Client: A tryptophan sits on a strand at this site, near a helix rich in histidines. It belongs to a bacterial DUF4242 domain-containing protein, and the binder is a nanobody.

The target sequence is: MTQRIKLIWDFRGPDAKEIAEHHAIHLQEFAIREKLSRNEIDCEFGNDSHWMACMTVSEEEMIKVRDALRPHRGVMA

The starting binder is: QVQLVESGGGLVQPGGSLRLSCAASGSDSEIYLMGWYRQAPGEQRESVASMWFSGFAHYADSVKGRFTISRDNAKNTVALQMNSLKPEDTAVYYCHALDRGSDGMESYWGQGTQVTVSS

Predicted starting complex, target first:
């Protein structure tokens, strides 16, 4: 069974929501261009000044995304 | 703190071209993402083009094939070559940078440069 990892980009400041949403669009386009087959992309609220863009990927695809796009952290999904 | 200095806006006829440039200073490391947003009066700000530190680029559908983004990572500069300009491209264009920190990305914005496409 393939383990899934949620990769997280953290965004701070007054623009955090807008920028996280734009980053999620970039993640979607990256996934299409790189032909990634299993992923989930969303945005999550952290607090007043913290938003996240998230991409849940398989272990197999995680290395490609990590090296190309440098998320801040990953958690087991 | 990252400071952004923009140039290259102006007035141009439909079908013409402009090149926007932006230089970032104040960071010793590579800037994660550099790009351009635009805002027309009464509209929400929209992303036009972005480029990751790695050279991967994103373009809004409305500008694909007409605009080209490029970066010089050694100088932390980004440029937007805008060809086949249309009246719909009229807006204030803002340079945008994401500086990566261990605790999260922080956005920096230029002051904006006006692009007007008109007869």

What holds them together?

Consultant: That tryptophan, target Trp9, hydrogen-bonds to binder Tyr32. The binder's CDR2 loop covers the helical face around target His26 and Phe30, while CDR3 runs along the strand at Asp10 to Arg12. Numbering is sequential along each chain, without an antibody scheme. All structures and outcomes here are computed, and none is measured.

Client: Is it true that Tyr32His in CDR1, with Phe53Val in CDR2, would leave binding unaffected?

Consultant: No, predicted binding drops. Tyr32 lies against target His23 and Leu69 and hydrogen-bonds to Trp9 and the Leu69 backbone. Histidine trades all that for contact with Arg70, which Val53 still reaches. Despite new contacts with target Leu27 and Ala68, losing the tyrosine's fit is the likely cost, though the mutations aren't separated.

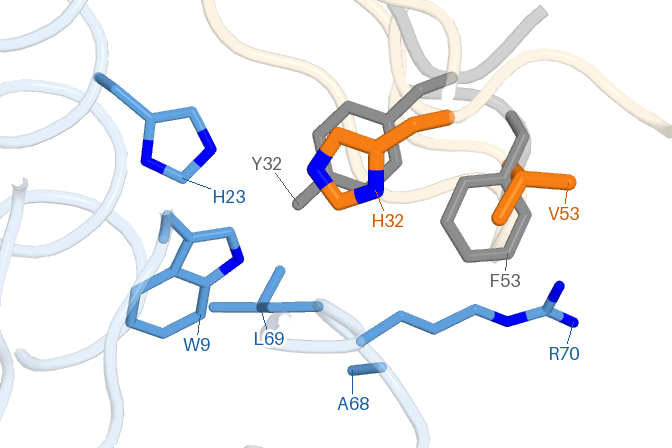
Tyr32His and Phe53Val near target Trp9, His23, Leu69 and Arg70, with old side chains gray, new ones orange and target residues blue. Here and below, any dashes link polar atoms that lie close in one sampled model; the discussion ignores those that don't recur across predictions.

Client: If the binder carried Asp103Tyr in CDR3, would binding get stronger?

Consultant: No, it is expected to stay about the same. Aspartate only grazes target Asp10 and Arg12, while tyrosine rests against Arg12 and makes a backbone hydrogen bond to it. The salt bridge from binder Arg45 to target Asp15 disappears. The starting design remains the current lead.

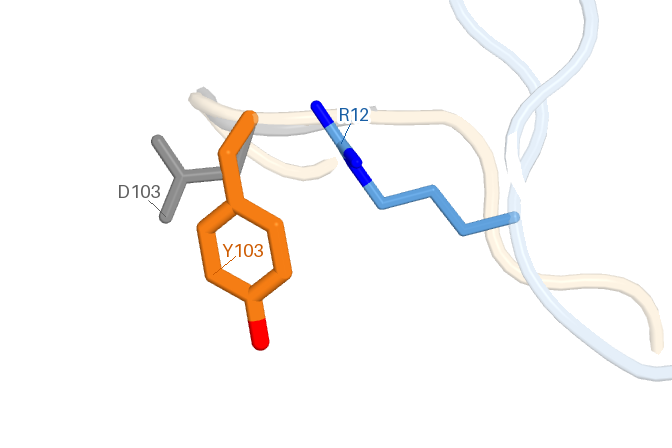
Asp103Tyr beside target Arg12.

Client: How would binding shift with Phe53Lys and the CDR3 mutation Leu98Phe?

Consultant: It would likely weaken sharply. Phe53 normally leans on target Arg70 and Leu98 on Ile19, but this mutant has no reliable predicted placement. Lysine might repel the arginine, or phenylalanine might crowd Ile19. Both are guesses.

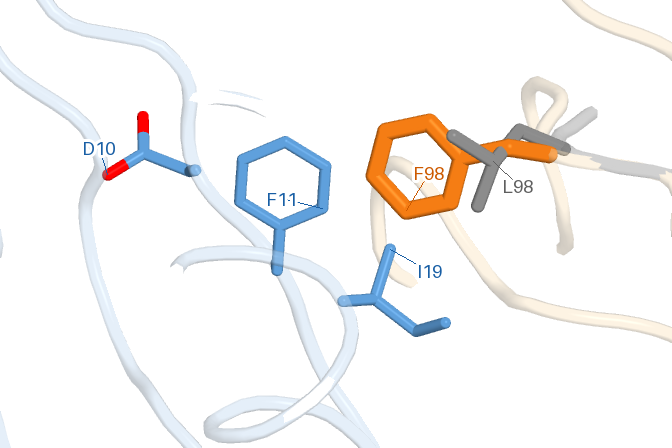
Leu98Phe laid onto the earlier design's pose, near target Asp10, Phe11 and Ile19.

Client: How would Tyr32Ser, with Ser102Gln in CDR3, change the interaction?

Consultant: It is predicted to weaken greatly. Serine keeps none of the tyrosine's contacts, and position 102 only brushes target His72 either way. Binder Trp52 also loses target His26, and Phe53 loses Arg70. I infer that the ring at 32 helps seat the neighboring loop.

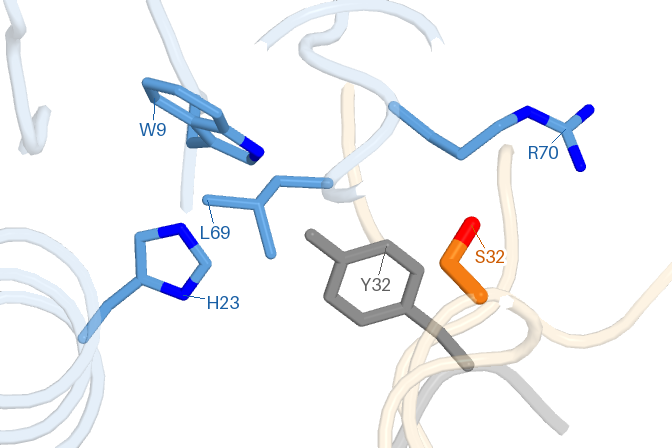
Tyr32Ser near target Trp9, His23, Leu69 and Arg70.

Client: Would Ser54Arg and Phe56Arg, both in CDR2, leave binding unaffected?

Consultant: No, predicted binding falls steeply. Ser54 starts at the edge of target Ala68, and Phe56 sits against Phe30 and Arg33. The mutant can't be placed with confidence. Added positive charge near target Arg33 and Arg70 is a plausible cause.

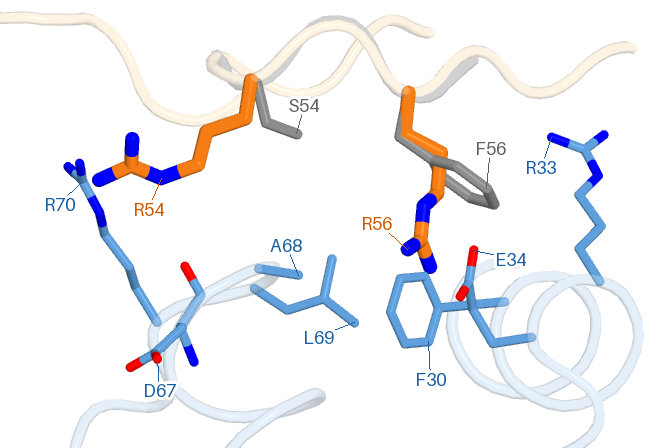
Ser54Arg and Phe56Arg laid onto the earlier design's pose, near target Phe30, Arg33, Ala68 and Arg70.

Client: With His96Tyr and Asp103Glu in CDR3, would binding get stronger?

Consultant: No, it is predicted to weaken instead. Tyrosine meets target Ile19 as histidine does, and Glu103 gains a backbone hydrogen bond to Arg12. These contacts don't explain the decline.

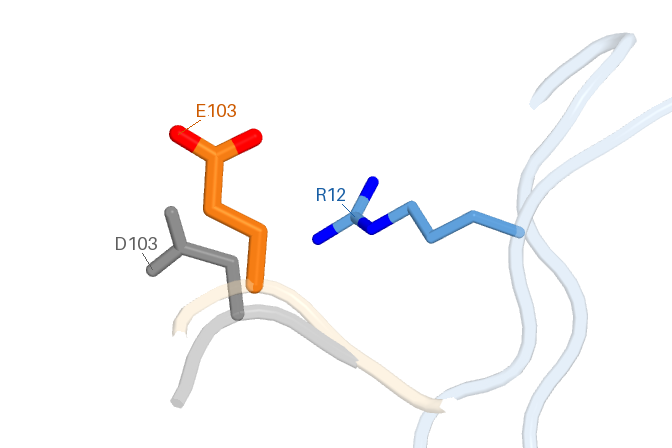
Asp103Glu beside target Arg12.

Client: How would binding shift if CDR2 took on Ala57Pro?

Consultant: It would probably not shift. Both residues merely skim target Arg33, and the loop seems to accommodate proline's rigid backbone.

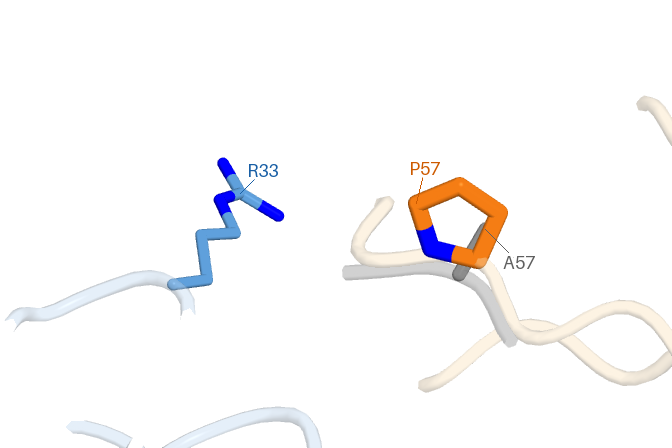
Ala57Pro beside target Arg33.

Client: How would Phe56Tyr, with Glu106Leu in CDR3, change the interaction?

Consultant: It is predicted to strengthen, so this mutant becomes the current lead. Tyr56 keeps a ring against target Arg33, though contact with Phe30 lapses. Glu106 has no lasting partner, whereas leucine settles against Arg12, whose long hydrocarbon stem can suit a nonpolar neighbor. Either mutation could account for the gain.

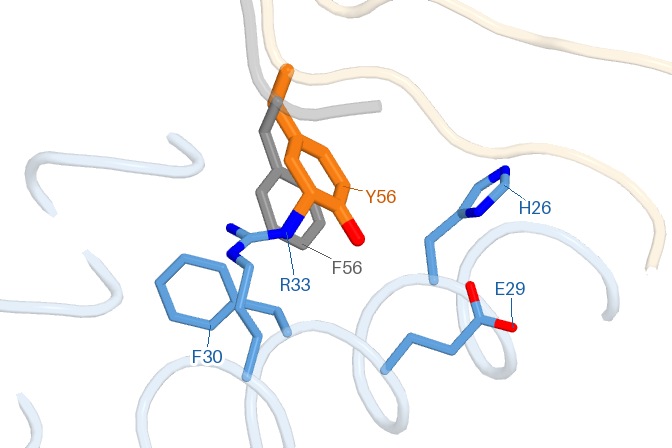
Phe56Tyr near target His26, Glu29, Phe30 and Arg33.

Client: Is it true that adding Asp28Thr in CDR1 and His58Phe in CDR2 would make no difference?

Consultant: No, predicted binding rises, and both carry into the current lead. Phenylalanine gives up histidine's hydrogen bond to target Glu29 but lies against both Glu29 and His26. Nearby, binder Tyr56 reaches Phe30, Ser50 hydrogen-bonds to His26, and the Ala57 backbone bonds to Arg33. Position 28 stays clear of the target, so a better CDR2 fit is the likelier explanation, though it isn't isolated.

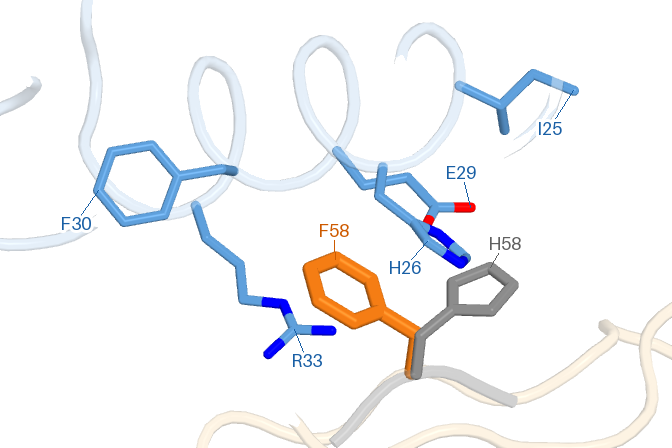
His58Phe near target His26, Glu29, Phe30 and Arg33.

Client: If the binder carried Leu33Tyr in CDR1, would binding get stronger?

Consultant: No, the prediction is weaker binding. Neither residue holds a steady contact with the target. Binder Arg45 loses its salt bridge to Asp15, but that also happens with the neutral Asp103Tyr, so the contacts leave the cause unclear.

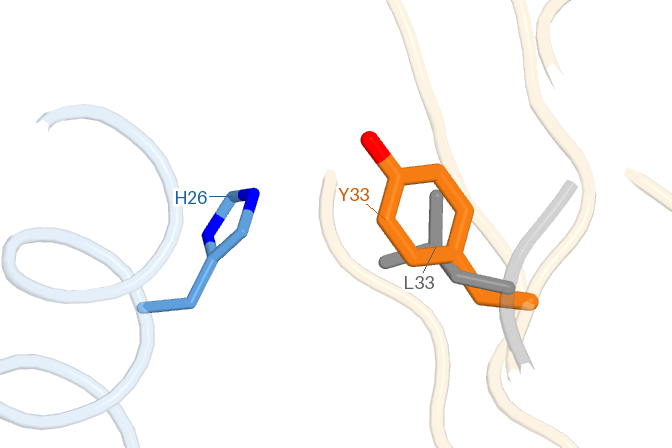
Leu33Tyr near target His26.

Client: How would binding shift with Asp103Thr?

Consultant: It would probably stay level. In the current lead, Asp103 already hydrogen-bonds to target Arg12 through its backbone, and threonine does the same, as a main-chain bond allows. The Arg45 bridge to target Asp15 again goes without evident cost.

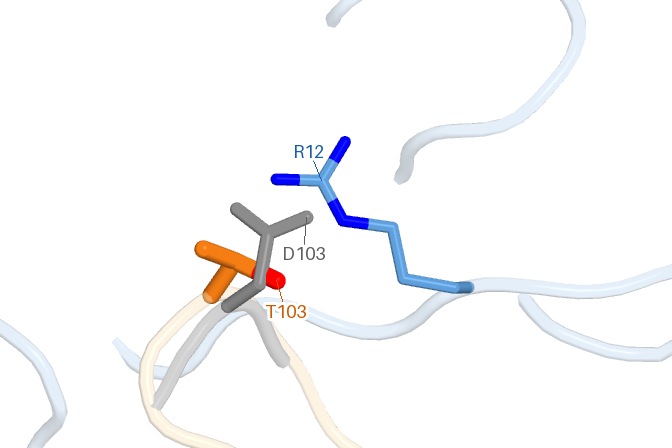
Asp103Thr beside target Arg12.

Client: How would Glu30Tyr in CDR1, with Leu106Gln, change the interaction?

Consultant: It likely wouldn't change it. Binder Glu30 forms a salt bridge with target Arg70 and Leu106 rests on Arg12, and both replacements make only glancing contact. However, binder Arg100 no longer sits close to the like-charged Arg70. That relief may offset the losses, or those contacts may matter little.

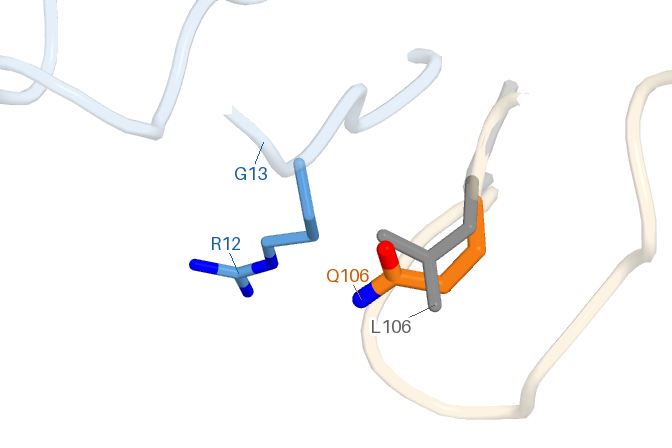
Leu106Gln near target Arg12 and Gly13.

Client: Would Phe58Asn, with Gly104Gln in CDR3, leave binding unaffected?

Consultant: No, a large drop is predicted. Asparagine still meets target His26 and Glu29, adding a hydrogen bond to His26. Gln104 engages Arg12 and His72, which glycine only grazes. Yet binder Asp103 and Met105 lose their backbone bonds to Arg12. Replacing the flexible glycine may distort the strand pairing, and losing the ring at 58 may also hurt.

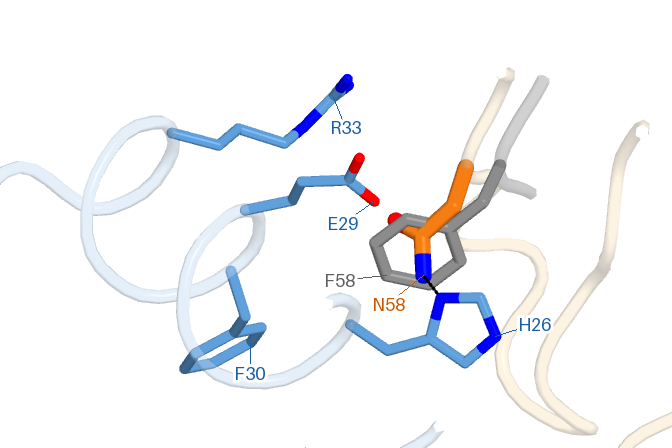
Phe58Asn near target His26, Glu29, Phe30 and Arg33.

Client: If CDR3 carried Asp99Val and Gly101Thr, would binding get stronger?

Consultant: No, predicted binding stays about the same. Position 99 has no stable target contact either way, and Thr101 keeps glycine's backbone bond to target His72. Binder Tyr37 picks up Ile19 and Arg100 picks up His72, with no net benefit.

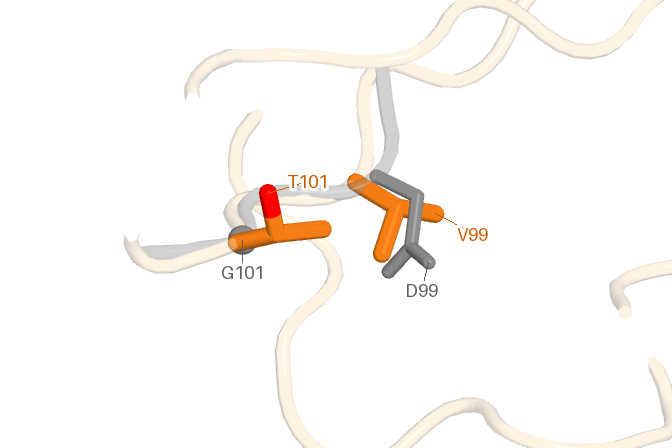
Asp99Val and Gly101Thr, with no target residue close enough to be drawn.

Client: How would binding shift with Tyr32Phe and Ala57Val?

Consultant: It would probably not move. Phenylalanine loses the hydrogen bonds to target Trp9 and Leu69 but stays against His23 and Leu69, and Val57 keeps the backbone bond to Arg33. Binder Phe53 also gains contact with Leu69. Set beside the histidine and serine mutants, this suggests that the six-membered ring at 32 matters more than its hydroxyl.

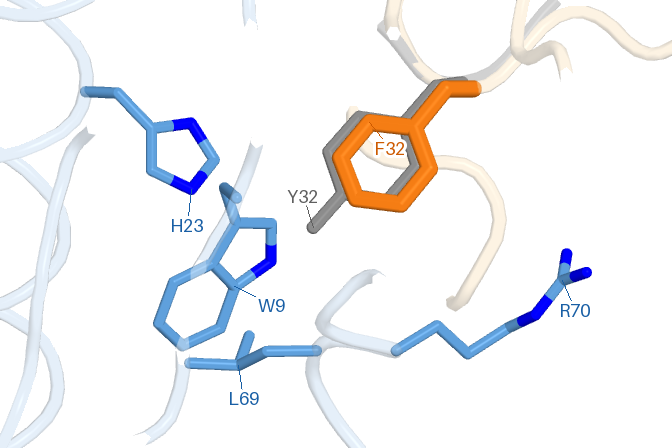
Tyr32Phe near target Trp9, His23, Leu69 and Arg70.

Client: How would Leu33Glu change the interaction?

Consultant: It is predicted to strengthen it, making this mutant the current lead. Where leucine has no partner, glutamate hydrogen-bonds to target His26, taking over from binder Ser50. A carboxylate is a good acceptor for a histidine NH, which may explain why this lone mutation helps when tyrosine, making no such bond, doesn't.

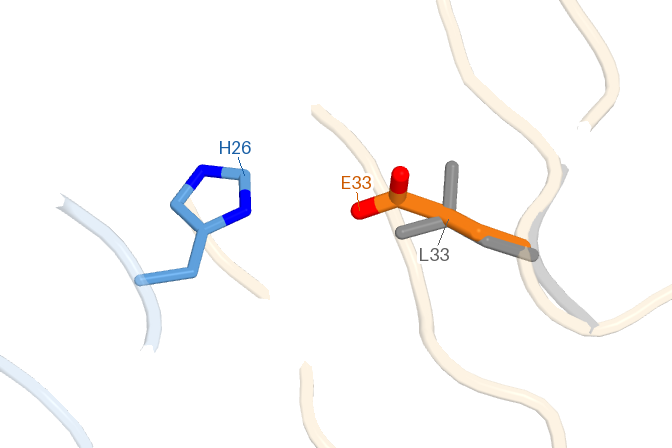
Leu33Glu beside target His26.

Client: Is it true that Tyr56Pro with Gly101Ser would leave binding unaffected?

Consultant: No, binding is expected to drop. Tyr56 now covers target Phe30 and Arg33 and hydrogen-bonds to Glu34, while proline keeps only Arg33. Binder Phe53 also loses Arg70. Ser101 preserves the backbone bond to His72, so the lost ring is the likelier cause.

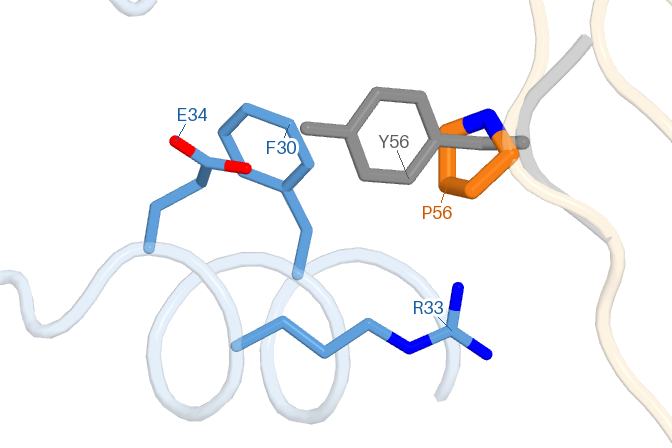
Tyr56Pro near target Phe30, Arg33 and Glu34.

Client: Which design comes out best overall?

Consultant: The one carrying Asp28Thr, Leu33Glu, Phe56Tyr, His58Phe and Glu106Leu. Its predicted binding is far better than the start's, and its interface is modelled with confidence.

Its sequence is: QVQLVESGGGLVQPGGSLRLSCAASGSTSEIYEMGWYRQAPGEQRESVASMWFSGYAFYADSVKGRFTISRDNAKNTVALQMNSLKPEDTAVYYCHALDRGSDGMLSYWGQGTQVTVSS

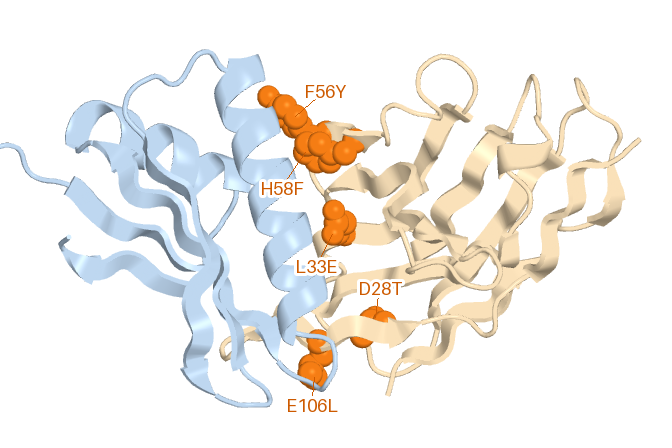
The whole final complex, with the target pale blue, the binder pale orange and side chains that differ from the start as orange spheres.

Client: So what does this target want from a binder?

Consultant: The predictions favor aromatic cover for its helical face. That means tyrosine or phenylalanine at binder position 32 against target His23 and Leu69, Tyr56 over Phe30 and Arg33, and Phe58 over His26 and Glu29. Binder Trp52 sits amid these, though it is never varied. The clearest individual gain is binder Glu33 as a hydrogen-bond partner for target His26.

Along the strand, they favor preserving the backbone pairing of binder Met105 with target Asp10 and Arg12, with Gly104 retained. Binder His96, Leu98 and Trp109 surround target Ile19. Positions 57 and 103 tolerate varied side chains, and leucine at 106 accompanies a gain without appearing essential.

They disfavor tyrosine at 33 and, judging from paired mutations, histidine or serine at 32, loss of the ring at 56 or 58, extra positive charge in CDR2, and larger rings at 96 or 98.